# Designing a minibinder against KstR

A largely helical protein surface poses a problem of shape and solvation: a binder must cover nonpolar side chains without crowding them, and must replace the hydrogen bonds to water that it takes from polar groups. The target here is the HTH-type transcriptional repressor KstR from Eubacteriales, whose site mixes aromatic and aliphatic residues with polar ones. All structures and outcomes were computed rather than measured, with each effect resting on a prediction model's score for the interface.

Target sequence: MSRIIDNPRELILSKSKEILYNEGYSALNMRNVAKACQIALGTIYNYFPTKKELVMEMMIDYWKKYFLILDSIKHSDGDLYYKLEKIFNELSNFIKTFKEVWLKPELCDTSEFIQSGLEKQYLYMSELIRIIENILSSDTYYTNSELNKRLSSNEIASFIVVNFISMIQMPFFKYESFEKLLKAFLK

Starting binder, 64 residues: MTIKEMIELLKKDPSSLPRVMLELFIILLDGGDDDDVDDEDIKEAIRVASDNVPPNFFIIIAKS

The two are predicted to dock like this:
């Protein structure tokens, strides 16, 4: 029995992600997506006129879902150090998946894709800094610290984010070591 | 190295970011006991470091 799909756009994105992750980019085509969604091919084109637009929207959705996870961590019951470690682990997984799945020649166009990627990186870094800033500002030990008298929460959050990105580039540097330094730093 | 030297190094060679972050961490943990440590230089170093993070995963295009 045919039924009305409550959110066809979200279904299409979800099924397209499954195809991309499990079968690779060459298996991602509009007919395969339509089959996986059990909807007409024409309906796919109503939401995503081209494969390029589908892929770009899948990438935007990938970033959006990452920040939904971070927002959930921000609102969780854990302390500051629990939240920072969870955010770092999610960032590490996000970057690994992005490099393995999304950085393919077939997905990139020339200057427009590169310029869009630079703009999105700066936007998402700013959002990550803002999330960590909010976590810091909600912690009583941090807000009473001598460090917060010298540097703003934004500056300290920026420092933490840059360290996260640096640690991802340095496979010998362990999060445990960073956390010990951070605890000394925020005391 | 001084914080001003760290800022110049970051501008010339962004690959220095991990080293500079460690050096800055050490200065901040020491509480700025050196009379030449200026909080405004610390703030500028953080800003420059943030601006010069390499976008390794957005711009990498696989070789043809």
């Amino acid at each position: 029995m045919s039924r009305i799909i409550d959110n066809p756009r979200e279904l299409i994105l979800s099924k397209s992600k499954e195809i991309l992750y499990n079968e690779g980019y060459s298996a991602l085509n509009m007919r395969n997506v339509a089959k996986a969604c059990q909807i007409a091919l024409g309906t796919i084109y109503n939401y995503f006129p081209t494969k390029k637009e589908l892929v770009m929207e899948m990438m935007i959705d990938y970033w959006k879902k990452y920040f939904l996870i971070l927002d959930s961590i921000k609102h969780s019951d854990g302390d500051l150090y629990y939240k920072l470690e969870k955010i770092f682990n999610e960032l590490s997984n996000f970057i690994k998946t992005f490099k393995e799945v999304w950085l393919k020649p077939e997905l990139c166009d020339t200057s427009e894709f590169i310029q869009s990627g630079l703009e999105k990186q700066y936007l998402y870094m700013s959002e990550l800094i803002r999330i960590i800033e909010n976590i810091l500002s909600s912690d009583t030990y941090y807000t009473n610290s001598e460090l917060n008298k010298r540097l703003s929460s934004n500056e300290i959050a920026s420092f933490i984010v840059v360290n996260f990105i640096s640690m991802i580039q340095m496979p010998f540097f362990k999060y445990e070591s960073f956390e010990k330094l951070l605890k000394a730093f925020l005391k | 190295m001084t914080i001003k030297e760290m800022i110049e190094l970051l501008k010339k060679d962004p690959s220095s970011l991990p080293r500079v972050m460690l050096e800055l961490f050490i200065i901040l943990l020491d509480g700025g006991d050196d009379d030449d440590v200026d909080d405004e230089d610390i703030k500028e170093a953080i800003r420059v470091a943030s601006d010069n993070v390499p976008p390794n995963f957005f711009i990498i295009i696989a070789k043809s």

The binder met the target through its second and third helices. Every change was made in the binder, and each mutant was built on the best design so far and compared with it.

## F57→T

F57→T, in helix 3, left the score about level and was not kept. The phenylalanine had rested against target I95, whereas the threonine mutant formed a backbone hydrogen bond to target Q121. The polar contact may have offset the lost nonpolar one.

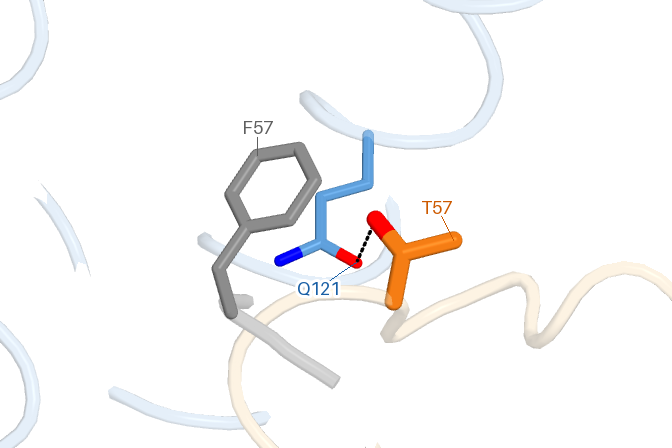
F57→T beside target Q121, with the old binder laid onto the new pose; in close-ups the old side chain is gray, the new one orange and target residues blue. Each close-up shows one of several predicted models, with close polar atoms joined by dashes; the text counts only contacts that most of the models share.

## L29→A

In helix 2, L29→A was expected to enhance affinity. Leucine had met target A184 and F185; alanine kept both and also reached L181. Binder I26 gained target L181 too, while binder F58 and I59 gained target Y124 and G117, respectively. The smaller side chain probably let the helix settle closer. This mutant became the best design so far.

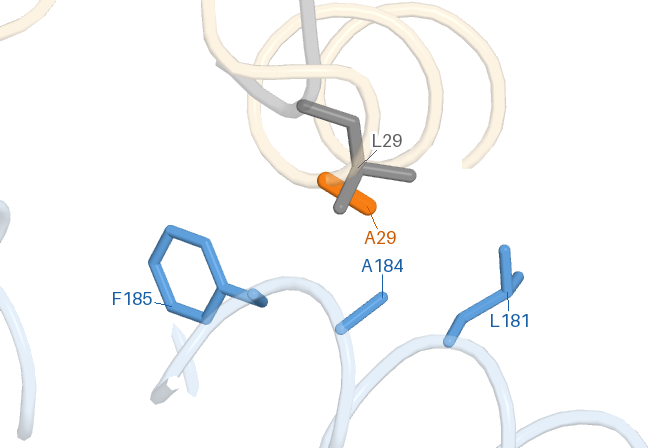
L29→A with target L181, A184 and F185.

## L28→Q

The neighboring change L28→Q scored far below the best design so far and was dropped. Leucine in helix 2 had lain against target F159 and F185, and the mutant could not be placed reliably. An amide between these rings would plausibly lose its water without finding a hydrogen-bond partner.

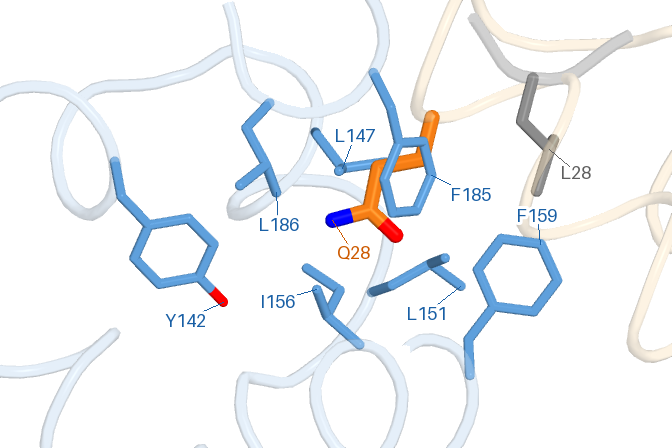
L28→Q laid onto the earlier design's pose, near target residues including F159 and F185.

## L17→Y

L17→Y was predicted to weaken binding greatly and was rejected. Leucine, early in helix 2, had touched target V162. With tyrosine, the binder's position became uncertain, so new contacts could not be read. A rigid ring may fit poorly where the aliphatic chain sat.

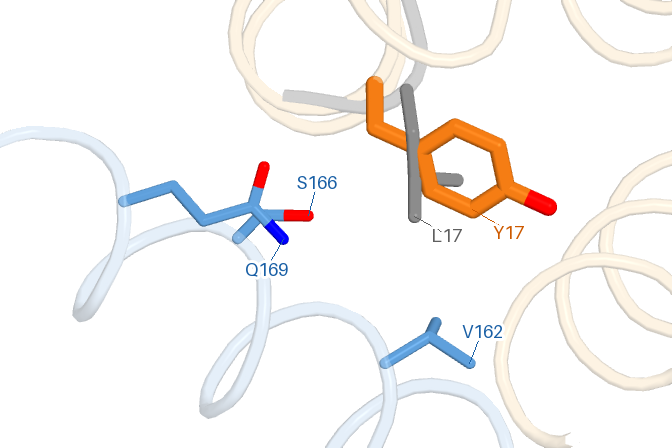
L17→Y with target V162, S166 and Q169.

## L17→P and P18→A

The mutant combining L17→P and P18→A was far inferior by the score and was discarded. Binder L17 had contacted target V162, and binder P18 had covered target S166 and M170; no dependable arrangement emerged without them. Moving a proline could disturb the start of helix 2, but the two effects could not be separated.

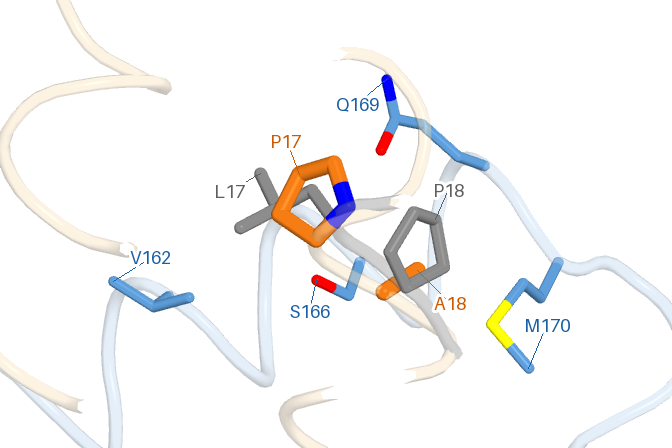
L17→P and P18→A with target V162, S166, Q169 and M170.

## I59→V

I59→V, in helix 3, made little difference to predicted affinity and was not adopted. Valine preserved isoleucine's contact with target G117 and added Q121, while binder I60 reached target W102. Either branched side chain apparently served, and the added contacts brought no clear benefit.

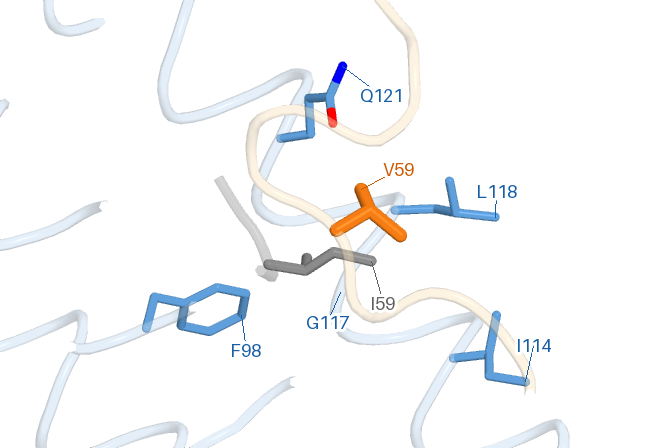
I59→V with target residues including G117 and Q121.

## F25→L

With F25→L in helix 2, the design was expected to be a stronger binder. Phenylalanine had touched target F159, F178, L181, L182 and F185; leucine retained F159, F178 and L181. Binder L22 gained target F173 and binder I61 gained target I95, although binder P54 lost its backbone hydrogen bond to target Q121 and binder I59 left target G117. A smaller nonpolar group may have seated more comfortably among the rings. The change was carried forward.

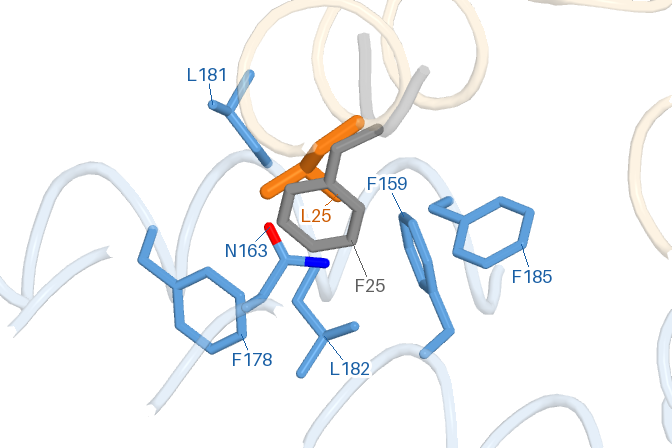
F25→L with target F159, N163, F178, L181, L182 and F185.

## L24→F

L24→F was expected to reduce affinity sharply and was set aside. Both side chains met target F159 from helix 2, and binder M21 even gained target N163. The contacts did not explain the loss, though the ring may have matched the available space poorly.

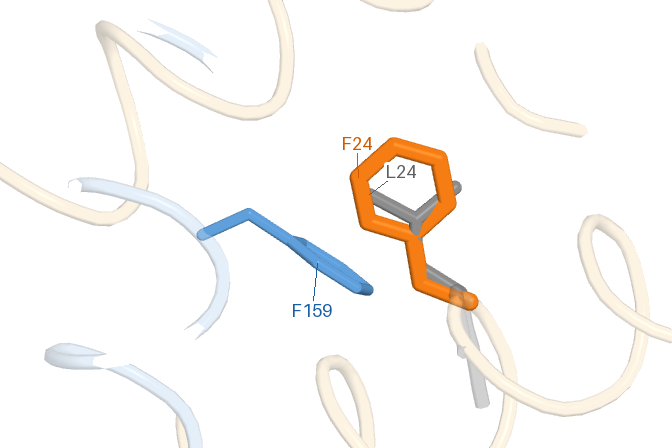
L24→F beside target F159.

## L24→F and I46→H

Pairing L24→F with I46→H also scored far below the best design so far, and neither change was kept. Binder L24 had met target F159, and I46 in helix 3 had lain along target E155, S158 and F159. The mutant had no trustworthy placement. Since L24→F alone had scored so poorly, histidine's contribution remained unknown.

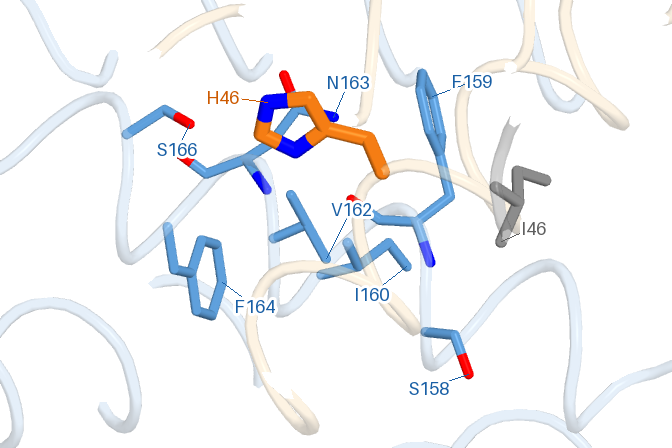
I46→H laid onto the earlier design's pose, near target residues including S158 and F159.

## P54→K and P55→N

Together, P54→K and P55→N in helix 3 were predicted to strengthen binding greatly. Lysine retained P54's contacts with target Y122 and M125 and added a backbone-to-backbone hydrogen bond with Y122. Where P55 had only grazed target L118, asparagine lay against target Y122 and made a backbone hydrogen bond to Q121. Binder A49 also reached target V162.

Proline lacks a backbone NH and restricts the chain, so replacing the pair may have freed this segment to hydrogen-bond. Neither change could be credited alone, and both entered the best design so far.

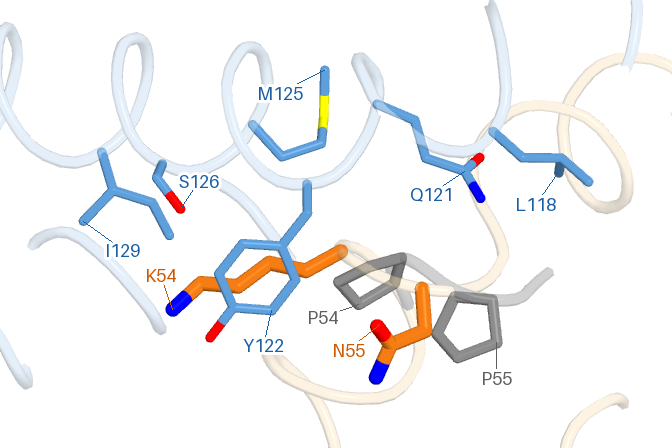
P54→K and P55→N with target residues including L118, Q121, Y122 and M125.

## P18→S and F58→Q

The mutant carrying P18→S and F58→Q was expected to be a much weaker binder and was rejected. Serine in helix 2 still met target S166 and M170, and hydrogen-bonded to Q169, which proline had simply touched. Glutamine in helix 3 held none of F58's contacts with target F98, G117 and Q121. The binder shifted, separating its K54, N55 and F57 from target M125, Q121 and W63, respectively. This suggested position 58 as the cause, without isolating it.

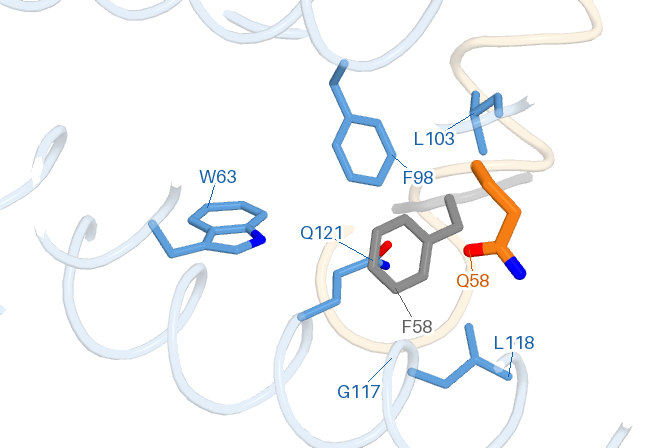
F58→Q with target residues including F98, G117 and Q121.

## S50→A

The score hardly moved with S50→A, so serine stayed. Both residues only brushed target S158 and V162 from helix 3, suggesting that the hydroxyl contributed little.

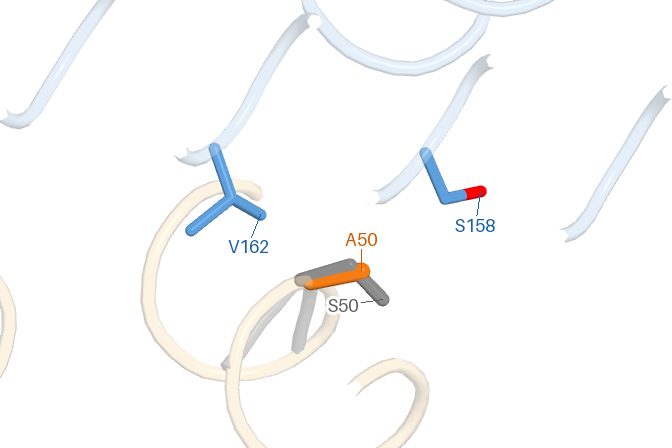
S50→A with target S158 and V162.

## D51→M

D51→M, also in helix 3, left expected affinity essentially unchanged and was not retained. Methionine rested against target Y122, which aspartate had scarcely reached, but binder N55 lost its contact with that ring. One contact may simply have replaced another.

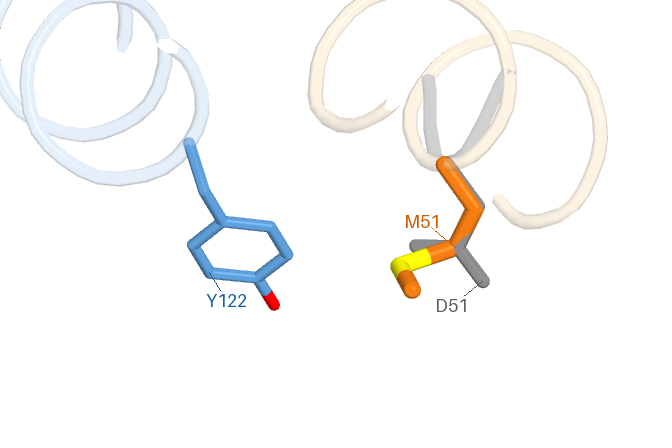
D51→M beside target Y122.

## L24→A

L24→A was far inferior by the score, and leucine remained. Alanine made no lasting contact with target F159. Binder L25 lost F159 too, and binder P18 and L22 lost target S166 and F173, respectively, while binder M21 gained S166. With both a larger and a smaller residue scoring poorly, leucine's particular shape appeared to position helix 2.

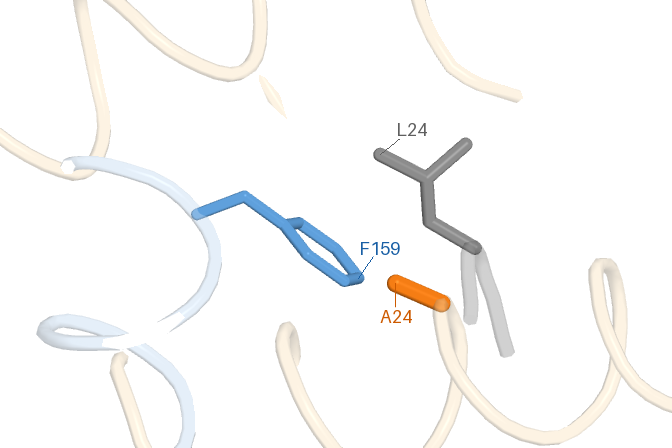
L24→A beside target F159.

## K43→Y

In helix 3, K43→Y was predicted to weaken binding substantially and was dropped. Tyrosine kept lysine's contacts with target L151 and E155 and hydrogen-bonded to the backbone of R150. However, binder D39, V53 and I60 lost contacts with target R150, I165 and Q169, respectively. The ring may have displaced the helix, and removing a positive charge near E155 may have added to the cost.

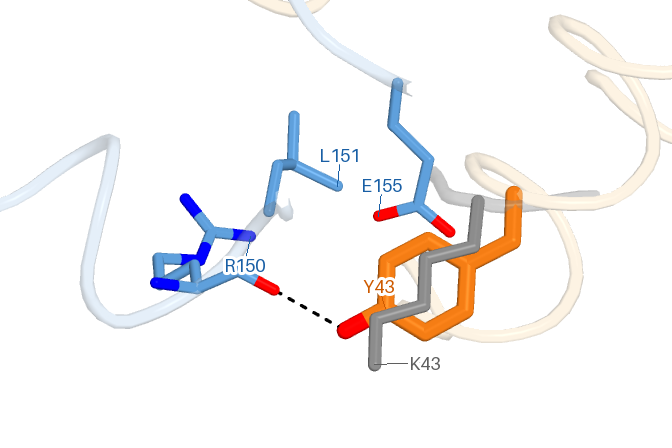
K43→Y with target R150, L151 and E155.

## M21→Y

M21→Y scored far below the best design so far and was not kept. Methionine in helix 2 had covered target F159 and V162; tyrosine instead met target N163, S166 and M170, hydrogen-bonding to N163. Binder L22 traded target F173 for M170, and binder P18 and L25 lost target S166 and F178, respectively. The new bond apparently could not repay the disrupted nonpolar fit.

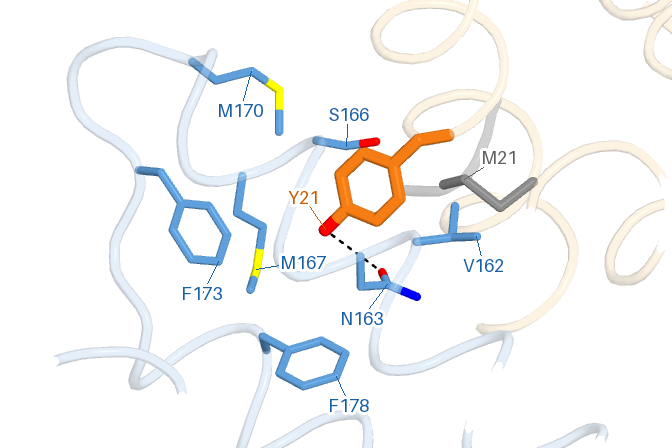
M21→Y with target residues including V162, N163, S166 and M170.

## D51→E

Predicted binding was about the same with D51→E, which was not adopted. The longer glutamate lay against target Y122 and hydrogen-bonded to it, where aspartate had made only glancing contact. As with methionine, reaching this ring from position 51 seemed to add little.

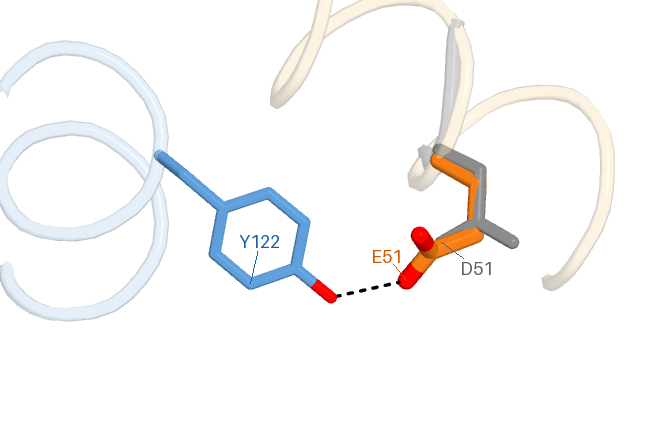
D51→E beside target Y122.

## F58→L

F58→L scored on a par with the best design so far, so phenylalanine stayed. Leucine preserved the contacts with target F98, G117 and Q121, including the backbone hydrogen bond to Q121. Considered alongside the glutamine-containing mutant, this suggested that nonpolar bulk mattered more than aromaticity.

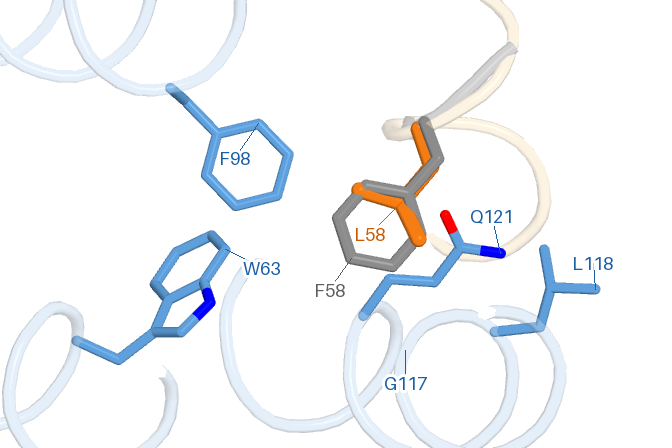
F58→L with target W63, F98, G117, L118 and Q121.

## What the target wants from a binder

The best design overall carried F25→L, L29→A, P54→K and P55→N. It scored far above the starting binder, and its interface was modelled with confidence.

Final sequence: MTIKEMIELLKKDPSSLPRVMLELLIILADGGDDDDVDDEDIKEAIRVASDNVKNNFFIIIAKS

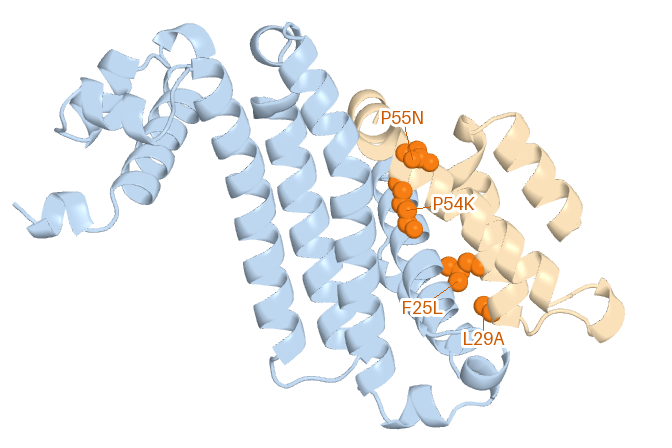
The final complex, with the target pale blue, the binder pale orange and side chains that differ from the start as orange spheres.

The predictions favored a closely fitted, nonpolar helix 2. Binder M21, L24, L25 and L28 surrounded target F159, binder L17 met target V162, and a small alanine at position 29 suited target L181. Aromatic replacements at binder positions 17, 21 and 24, alanine at 24 and glutamine at 28 were all strongly disfavored.

In helix 3, the predictions favored lysine over tyrosine at position 43, near target E155, and K54 with N55 over the proline pair, with backbone hydrogen bonds to target Y122 and Q121. Position 58 accepted phenylalanine or leucine against target F98, while a polar residue there remained suspect. Positions 50, 51, 57 and 59 tolerated the changes tried, although 57 was tested before it formed its broader final contacts. Throughout, the predictions gave little reason to add a hydrogen bond at the expense of the surrounding nonpolar fit.